The target was the lasso peptide biosynthesis B2 protein from Polyangium.

Target sequence: MPAPLGKRLRLAASALALRLSLPARARRSSLPALLDALSRGTIEPAPLDVIDEALARADALTHHLPFVPDTCFYRSLARFSLLRRAGHAARFVMGLSRPGEIEGHAWVELDGAPYGEELDPDLVVTYAYPCTTPKEPTA

Starting minibinder sequence: MDYPYNKALYELLKNAPDDFTKEELEKEMKKIAKEFGMSDENVDKNLDRVYELYKEYKKKKKKQ

Predicted structure:
Amino acid sequence: MPAPLGKRLRLAASALALRLSLPARARRSSLPALLDALSRGTIEPAPLDVIDEALARADALTHHLPFVPDTCFYRSLARFSLLRRAGHAARFVMGLSRPGEIEGHAWVELDGAPYGEELDPDLVVTYAYPCTTPKEPTA
Amino acid sequence: MDYPYNKALYELLKNAPDDFTKEELEKEMKKIAKEFGMSDENVDKNLDRVYELYKEYKKKKKKQ
């Protein structure tokens, strides 16, 4: 069932506001404090594809702005925040690659697996929030 | 990589002596985690896999 236009517009606005504010917020907080704040509050539940669409639009609108870094770290922070606030048990995860040019990556886990991207299978987790995988409610 | 925590860990793995024990690595990782406001729990959860990565970093260096 398609989400109502009003919900989609509010979600898109939330995603955009989040991407615009994240760089300043990240400078002012430790990462655990930031992730705790980003997980608080609720938005109306939405299907995962509607959430991803809102995030993709926000990324496209901000891609060329010099004060909005377009990195896996900030994309993953925004995804984590919207998923958590929409009621999904998402984790924010960072890891290091094997020796080479690529030093690290950030991503989101949902249901114990990377969500929304292909990962290098050789990445080794260095940090996750929450530290343990949250239980999904049985419904 | 833009987040300093991962950079600090990368530099630790790259620059640590070749003969670090898991306990020695744990101690250094906890020092870094404290600098970034992170709990010992995250270090404890990830230590085994990061130690294997450390050994891979030292194995790759030796093959050179």
């Amino acid at each position: 069932m398609p989400a109502p236009l009003g919900k989609r517009l509010r979600l898109a606005a939330s995603a955009l506001a989040l991407r615009l504010s994240l760089p300043a917020r990240a400078r002012r907080s430790s990462l655990p404090a930031l992730l705790d704040a980003l997980s608080r509050g609720t938005i109306e539940p939405a299907p995962l594809d509607v959430i991803d669409e809102a995030l993709a639009r926000a990324d496209a609108l901000t891609h060329h702005l010099p004060f909005v870094p377009d990195t896996c770290f900030y994309r993953s922070l925004a995804r984590f925040s919207l998923l958590r606030r929409a009621g999904h048990a998402a984790r924010f995860v960072m890891g290091l690659s094997r020796p080479g040019e690529i030093e690290g990556h950030a991503w989101v886990e949902l249901d114990g697996a990377p969500y929304g991207e292909e990962l290098d299978p050789d990445l080794v987790v260095t940090y996750a929030y929450p530290c343990t995988t949250p239980k999904e409610p049985t419904a | 990589m833009d987040y300093p925590y991962n950079k600090a860990l990368y530099e630790l793995l790259k620059n640590a002596p070749d003969d670090f024990t898991k306990e020695e690595l744990e101690k250094e990782m906890k020092k870094i985690a404290k600098e970034f406001g992170m709990s010992d729990e995250n270090v404890d959860k990830n230590l085994d896999r990061v130690y294997e990565l450390y050994k891979e970093y030292k194995k790759k260096k030796k093959k050179q």

All structures and binding effects here are computed predictions that only experiments could confirm.

## Trial 1: E41L

We begin with E41L, in the binder's third helix, which performed about the same in silico as the starting design. The glutamate had rested against target C131, whereas leucine only grazed it. Trading a charge for a hydrophobic side chain apparently bought nothing here, so the starting design remained the parent sequence.

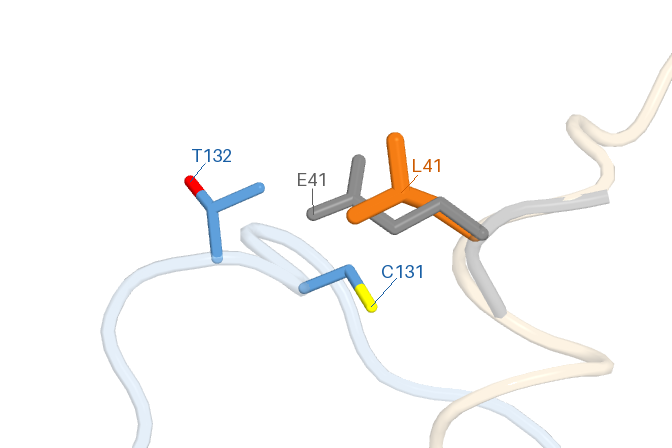
Binder substitution E41L beside target C131 and T132, with the old side chain gray, the new one orange and target residues blue. The close-ups each come from a single predicted structure, whose polar contacts are dashed; the text follows the consensus of the predictions, so the two can differ.

## Trial 2: L13R, N42W, Y57F

Together, L13R, N42W and Y57F were expected to hurt badly, and the variant could not be placed reliably on the target. Consider what the parent sequence had offered. Binder N42 lay against target Y127 and C131 and hydrogen-bonded to the backbone of A128, while binder Y57 bonded to the backbone of target S97. Tryptophan may have been too bulky, phenylalanine lacked the hydroxyl, and arginine brought a charge near target L96. Any of these could have contributed, and none was kept.

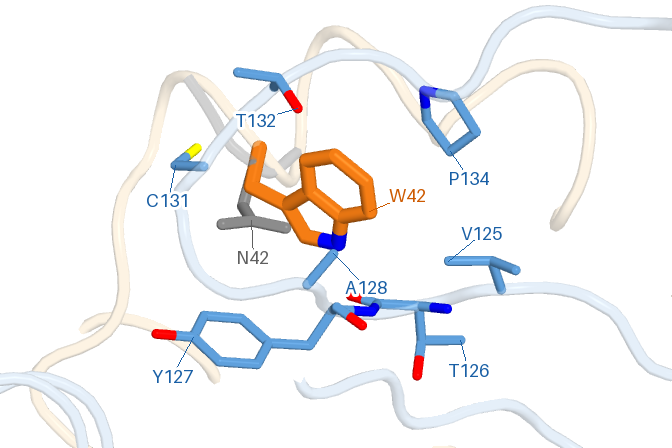
Binder substitution N42W among target residues including Y127, A128 and C131.

## Trial 3: M1F, F36I

The pair M1F and F36I underperformed in silico and was dropped. Binder M1 had leaned on target E103 and G104, but phenylalanine found no lasting partner. In the binder's second helix, position 36 only skimmed target S30 and P32 with either residue. Binder R49 also lost its hydrogen bond to the backbone of target L123. These losses might explain the decline, though neither substitution was tested alone.

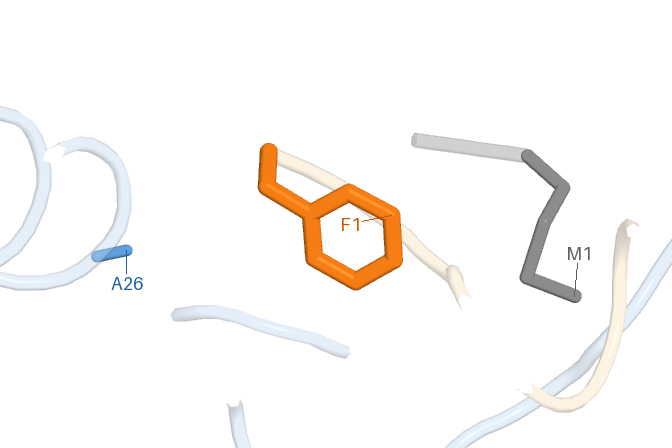
Binder substitution M1F with target A26, the old binder overlaid on the new pose.

## Trial 4: E41L, V50R

Next, E41L returned alongside V50R, and the combination greatly underperformed the parent sequence in silico. No dependable bound arrangement emerged. Since E41L alone had made little difference, suspicion fell on V50R. That valine, in the binder's third helix, had been just within reach of the target strand at V124, V125 and T126, where a long, charged arginine was probably hard to accommodate. The parent sequence stayed.

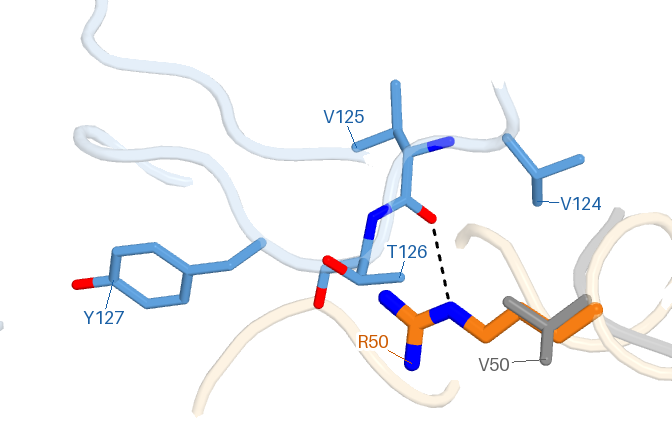
Binder substitution V50R beside target V124, V125, T126 and Y127.

## Trial 5: E56R

Reversing a charge in the third helix with E56R was expected neither to help nor to hurt. Binder E56 had formed a salt bridge with target R98, and the arginine paired with target D122 instead. With both charges available on this part of the target, one salt bridge seemingly stood in for the other. The glutamate was retained.

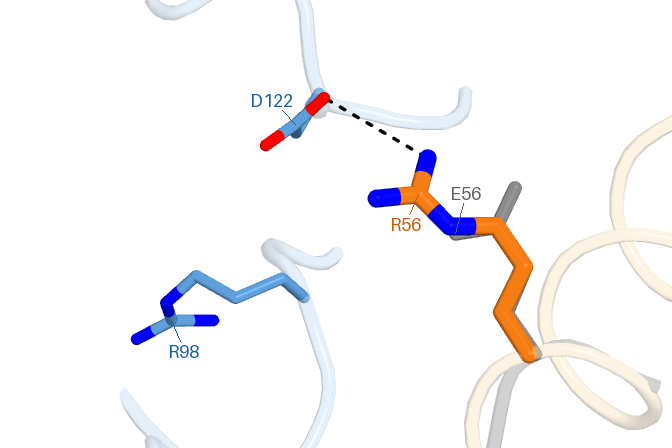
Binder substitution E56R with target R98 and D122.

## Trial 6: L9T, G37M, R49F

With L9T, G37M and R49F, the design underperformed severely in silico and was discarded. Its position on the target was uncertain, so we have only the old contacts to go on. Binder L9, in the first helix, had pressed on target T126, binder G37 had sat in a loop near target P32, and binder R49 had hydrogen-bonded to the backbone of target L123. Reduced hydrophobic packing, a less flexible loop and a missing hydrogen-bond donor were all plausible causes.

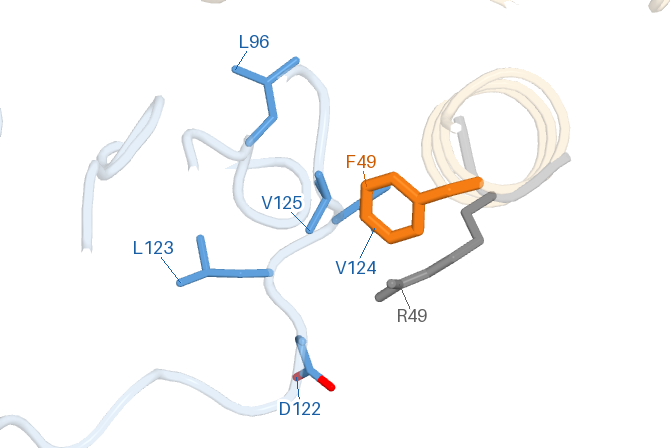
Binder substitution R49F, overlaid on the earlier design's pose, near target D122, L123 and V124.

## Trial 7: E41N

On its own, E41N outperformed the parent sequence in silico and was carried forward. Where glutamate had rested on target C131, asparagine merely brushed it. But remember that leucine had loosened the same contact and removed the same charge without benefit. The contacts did not explain this gain.

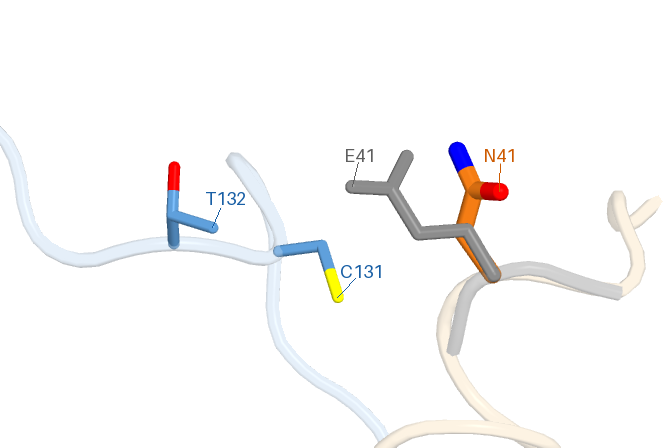
Binder substitution E41N beside target C131 and T132.

## Trial 8: Y5L, G37T, E56W

Then came Y5L, G37T and E56W, a set expected to hurt substantially. The prediction gave no trustworthy complex. Binder Y5, in the first helix, had covered target T126 and Y127, and leucine offered less surface for that job. Tryptophan could not reproduce the salt bridge from binder E56 to target R98, and threonine may have strained the binder loop facing target S30 and P32. The effects could not be separated, and all were left behind.

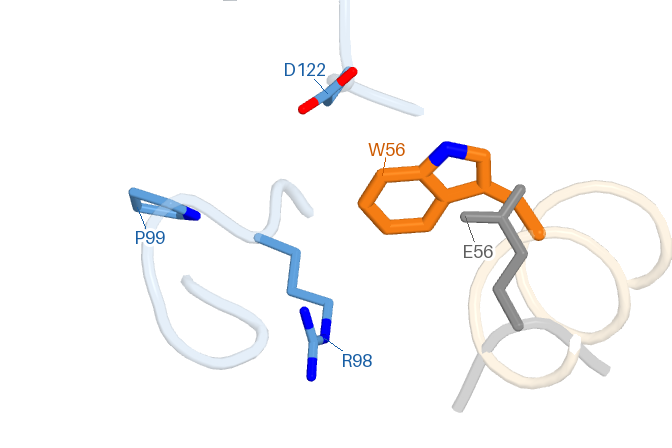
Binder substitution E56W with target R98, P99 and D122.

## Trial 9: Y10Q, K45R

The variant carrying Y10Q and K45R underperformed in silico, so it was not adopted. Notice that both new side chains gained contact: binder Q10 settled against target L96, which tyrosine had hardly reached, and binder R45 touched target T132 as well as C131. Elsewhere, however, binder N42 left target C131, and binder Y57 lost its hydrogen bond to the backbone of target S97. The local gains may have come at the expense of the overall fit.

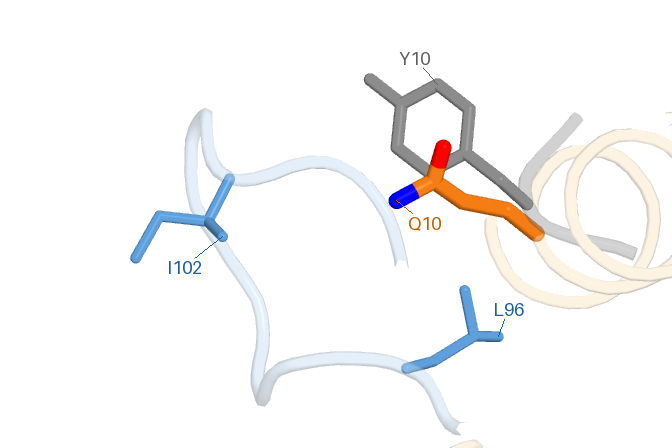
Binder substitution Y10Q near target L96 and I102.

## Trial 10: N6R, N41I

Combining N6R with N41I was expected to hurt a great deal. Binder N6, in the first helix, had touched target L96 and hydrogen-bonded to T126 and the backbone of G95. Arginine lay against target L96 and G104 without those bonds, plausibly leaving its charge in poorly suited surroundings. Binder I41 met target C131 and binder M1 reached target F73, but binder D2 lost its hold on target T71. The blame could not be assigned to either substitution, and both were rejected.

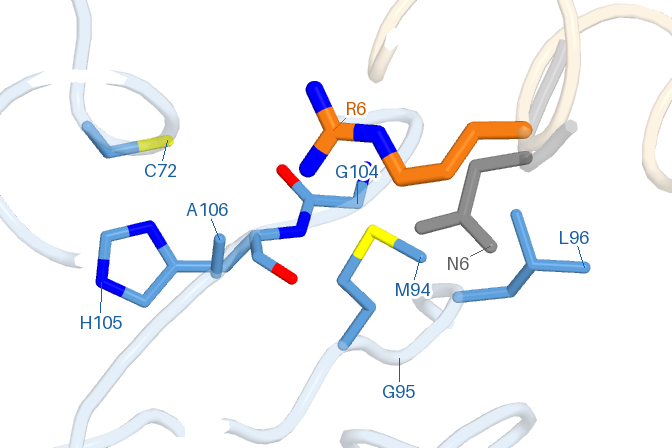
Binder substitution N6R among target residues including M94, G95, L96 and G104.

## Trial 11: D2N, N42Y

D2N and N42Y together underperformed by a wide margin in silico, leaving no credible placement and the parent sequence unchanged. Binder D2 had hydrogen-bonded to target T71 and touched F73, and removing its charge may have mattered. Tyrosine, meanwhile, replaced the small amide that had bonded to the backbone of target A128. As in trial 2, a large aromatic at binder position 42 accompanied a steep decline, suggesting limited room, although other substitutions were present each time.

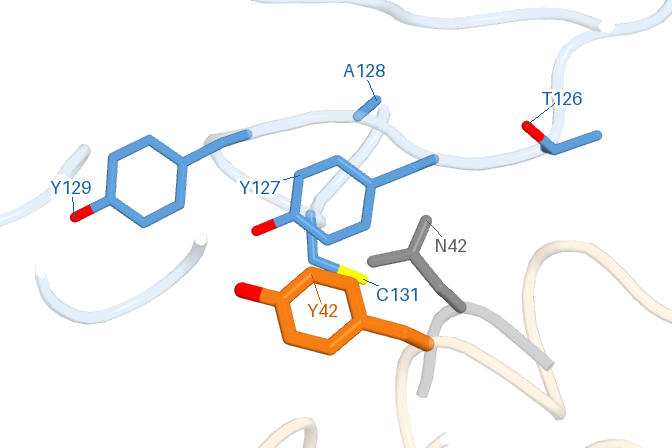
Binder substitution N42Y near target Y127, A128, Y129 and C131.

## Trial 12: N41D, Y57D

Introducing aspartates through N41D and Y57D left performance essentially unchanged in silico. Binder D41 sat more fully against target C131. Binder D57 still touched target P99 but lacked tyrosine's hydrogen bond to the S97 backbone, and binder D2 came away from target T71 and F73. Those contacts were perhaps dispensable, or their loss was offset. Neither substitution was taken up.

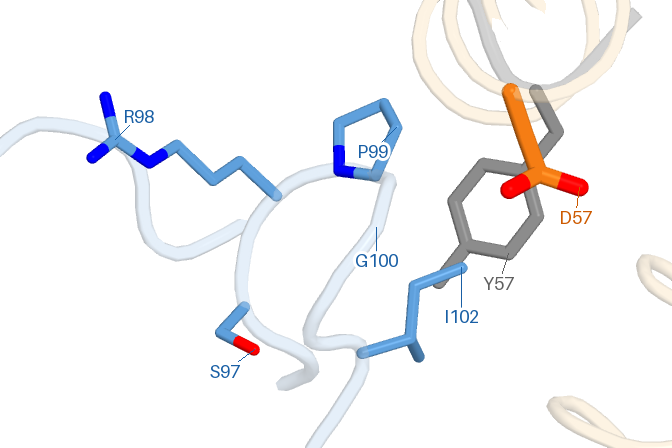
Binder substitution Y57D beside target S97, R98 and P99.

## Trial 13: D2E, N6L

D2E with N6L was expected to help, and this variant became the parent sequence. Binder L6 gave up asparagine's hydrogen bonds and nestled against target M94, L96 and G104. Binder E2 kept touching target T71, though without the hydrogen bond or the F73 contact, while binder Y5 gained a hydrogen bond to the backbone of target T126.

Compare trial 10, where arginine had also surrendered the bonds at binder position 6. A reasonable inference is that this largely nonpolar patch suited leucine better than a charged residue, though neither was tried alone.

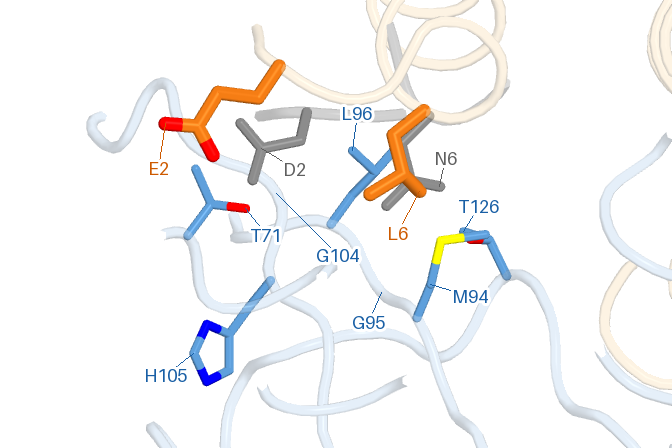
Binder substitutions N6L and D2E with target residues including T71, M94, L96 and G104.

## Trial 14: M38F

M38F, in the loop between the binder's second and third helices, underperformed in silico. Methionine had fitted against target L31, P32 and Y127. Phenylalanine kept those partners and added target M94, and binder Y5 gained packing against target T126, so lost contacts were not the explanation. Perhaps flexible methionine followed this surface better than a rigid ring could. It stayed in place.

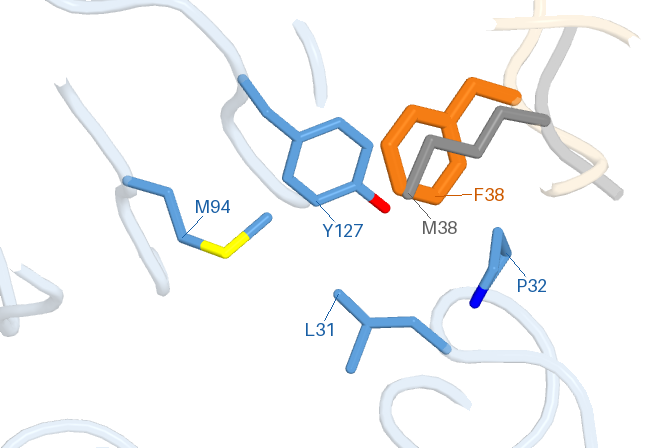
Binder substitution M38F with target L31, P32, M94 and Y127.

## Trial 15: G37D, N41E, K60Y

The combination of G37D, N41E and K60Y outperformed the parent sequence in silico and replaced it. Binder D37 hydrogen-bonded to target S30, which glycine had scarcely reached. Near the end of the third helix, binder Y60 extended lysine's contact with target P99 to include G100; aromatic rings often sit well against proline. Binder position 41 returned to glutamate, still against target C131, and binder E2 slipped off target T71. The new loop contacts offered a likely explanation, without showing which mattered more.

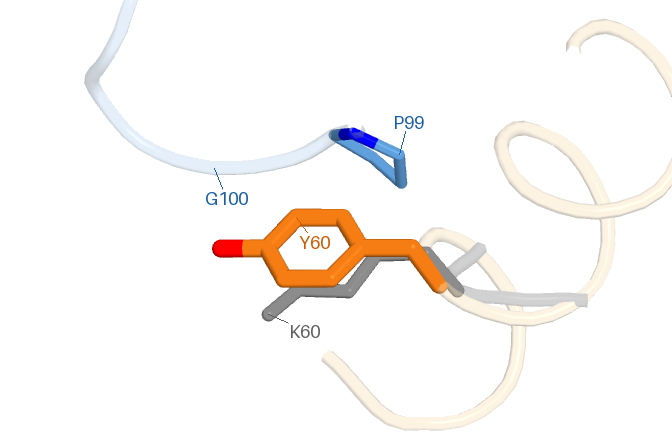
Binder substitution K60Y beside target P99 and G100.

## Trial 16: M38F, K58Q

On this parent sequence, M38F paired with K58Q was expected to hurt and was not kept. Phenylalanine met target L31, P32 and Y127, just as methionine had, while binder position 58 had no consistent target partner before or after. Binder E2, L9 and Y57 gained contacts with target T71, L96 and I102, respectively, but binder Y5 lost target Y127. Given trial 14, M38F was the likelier cause.

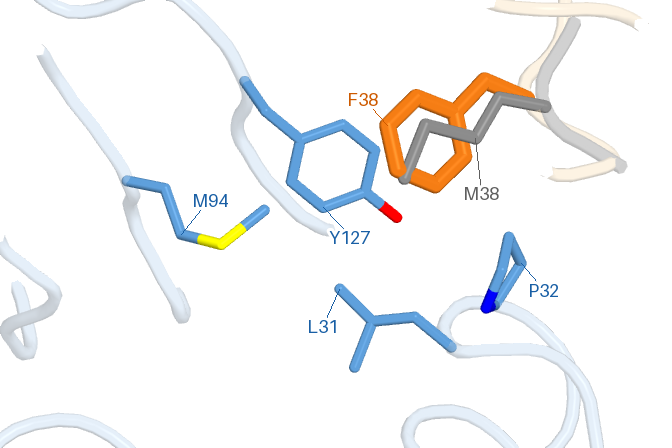
Binder substitution M38F among target L31, P32, M94 and Y127.

## The resulting design and its lessons

The best design came from trial 15 and far outperformed the start in silico, with a confidently predicted interface. It carried D2E, N6L, G37D and K60Y.

Final sequence: MEYPYLKALYELLKNAPDDFTKEELEKEMKKIAKEFDMSDENVDKNLDRVYELYKEYKKYKKKQ

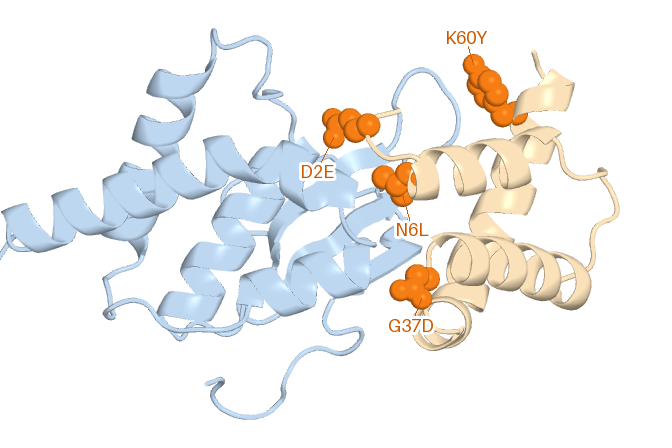
The whole final complex, with the target pale blue, the binder pale orange and side chains that differ from the start as orange spheres.

So what did this target want? The predictions favored hydrophobic and aromatic side chains over its nonpolar surface: binder Y3 against target L31, F73 and M94, binder Y5 and L9 along target T126 and Y127, binder L6 against target M94 and L96, and a flexible methionine at binder position 38. Binder L53, never varied, covered target L96 and V124. Alongside them, the small amides of binder N42 and N46 bonded to the target backbone at A128 and T126.

Around the edges, the favored design offered a short hydrogen-bond acceptor at binder position 37 for target S30 and an aromatic at binder position 60 for target P99 and G100. Binder position 56 accepted either charge, and position 41 tolerated several residues.

The predictions argued most directly against phenylalanine at binder position 38 and arginine at 50. Large aromatics at 42 and arginine at 6 also looked worth avoiding, though that evidence came from mixed substitutions. Throughout, added contacts alone did not ensure better predicted binding, and the shape and chemistry of each side chain appeared to count for more.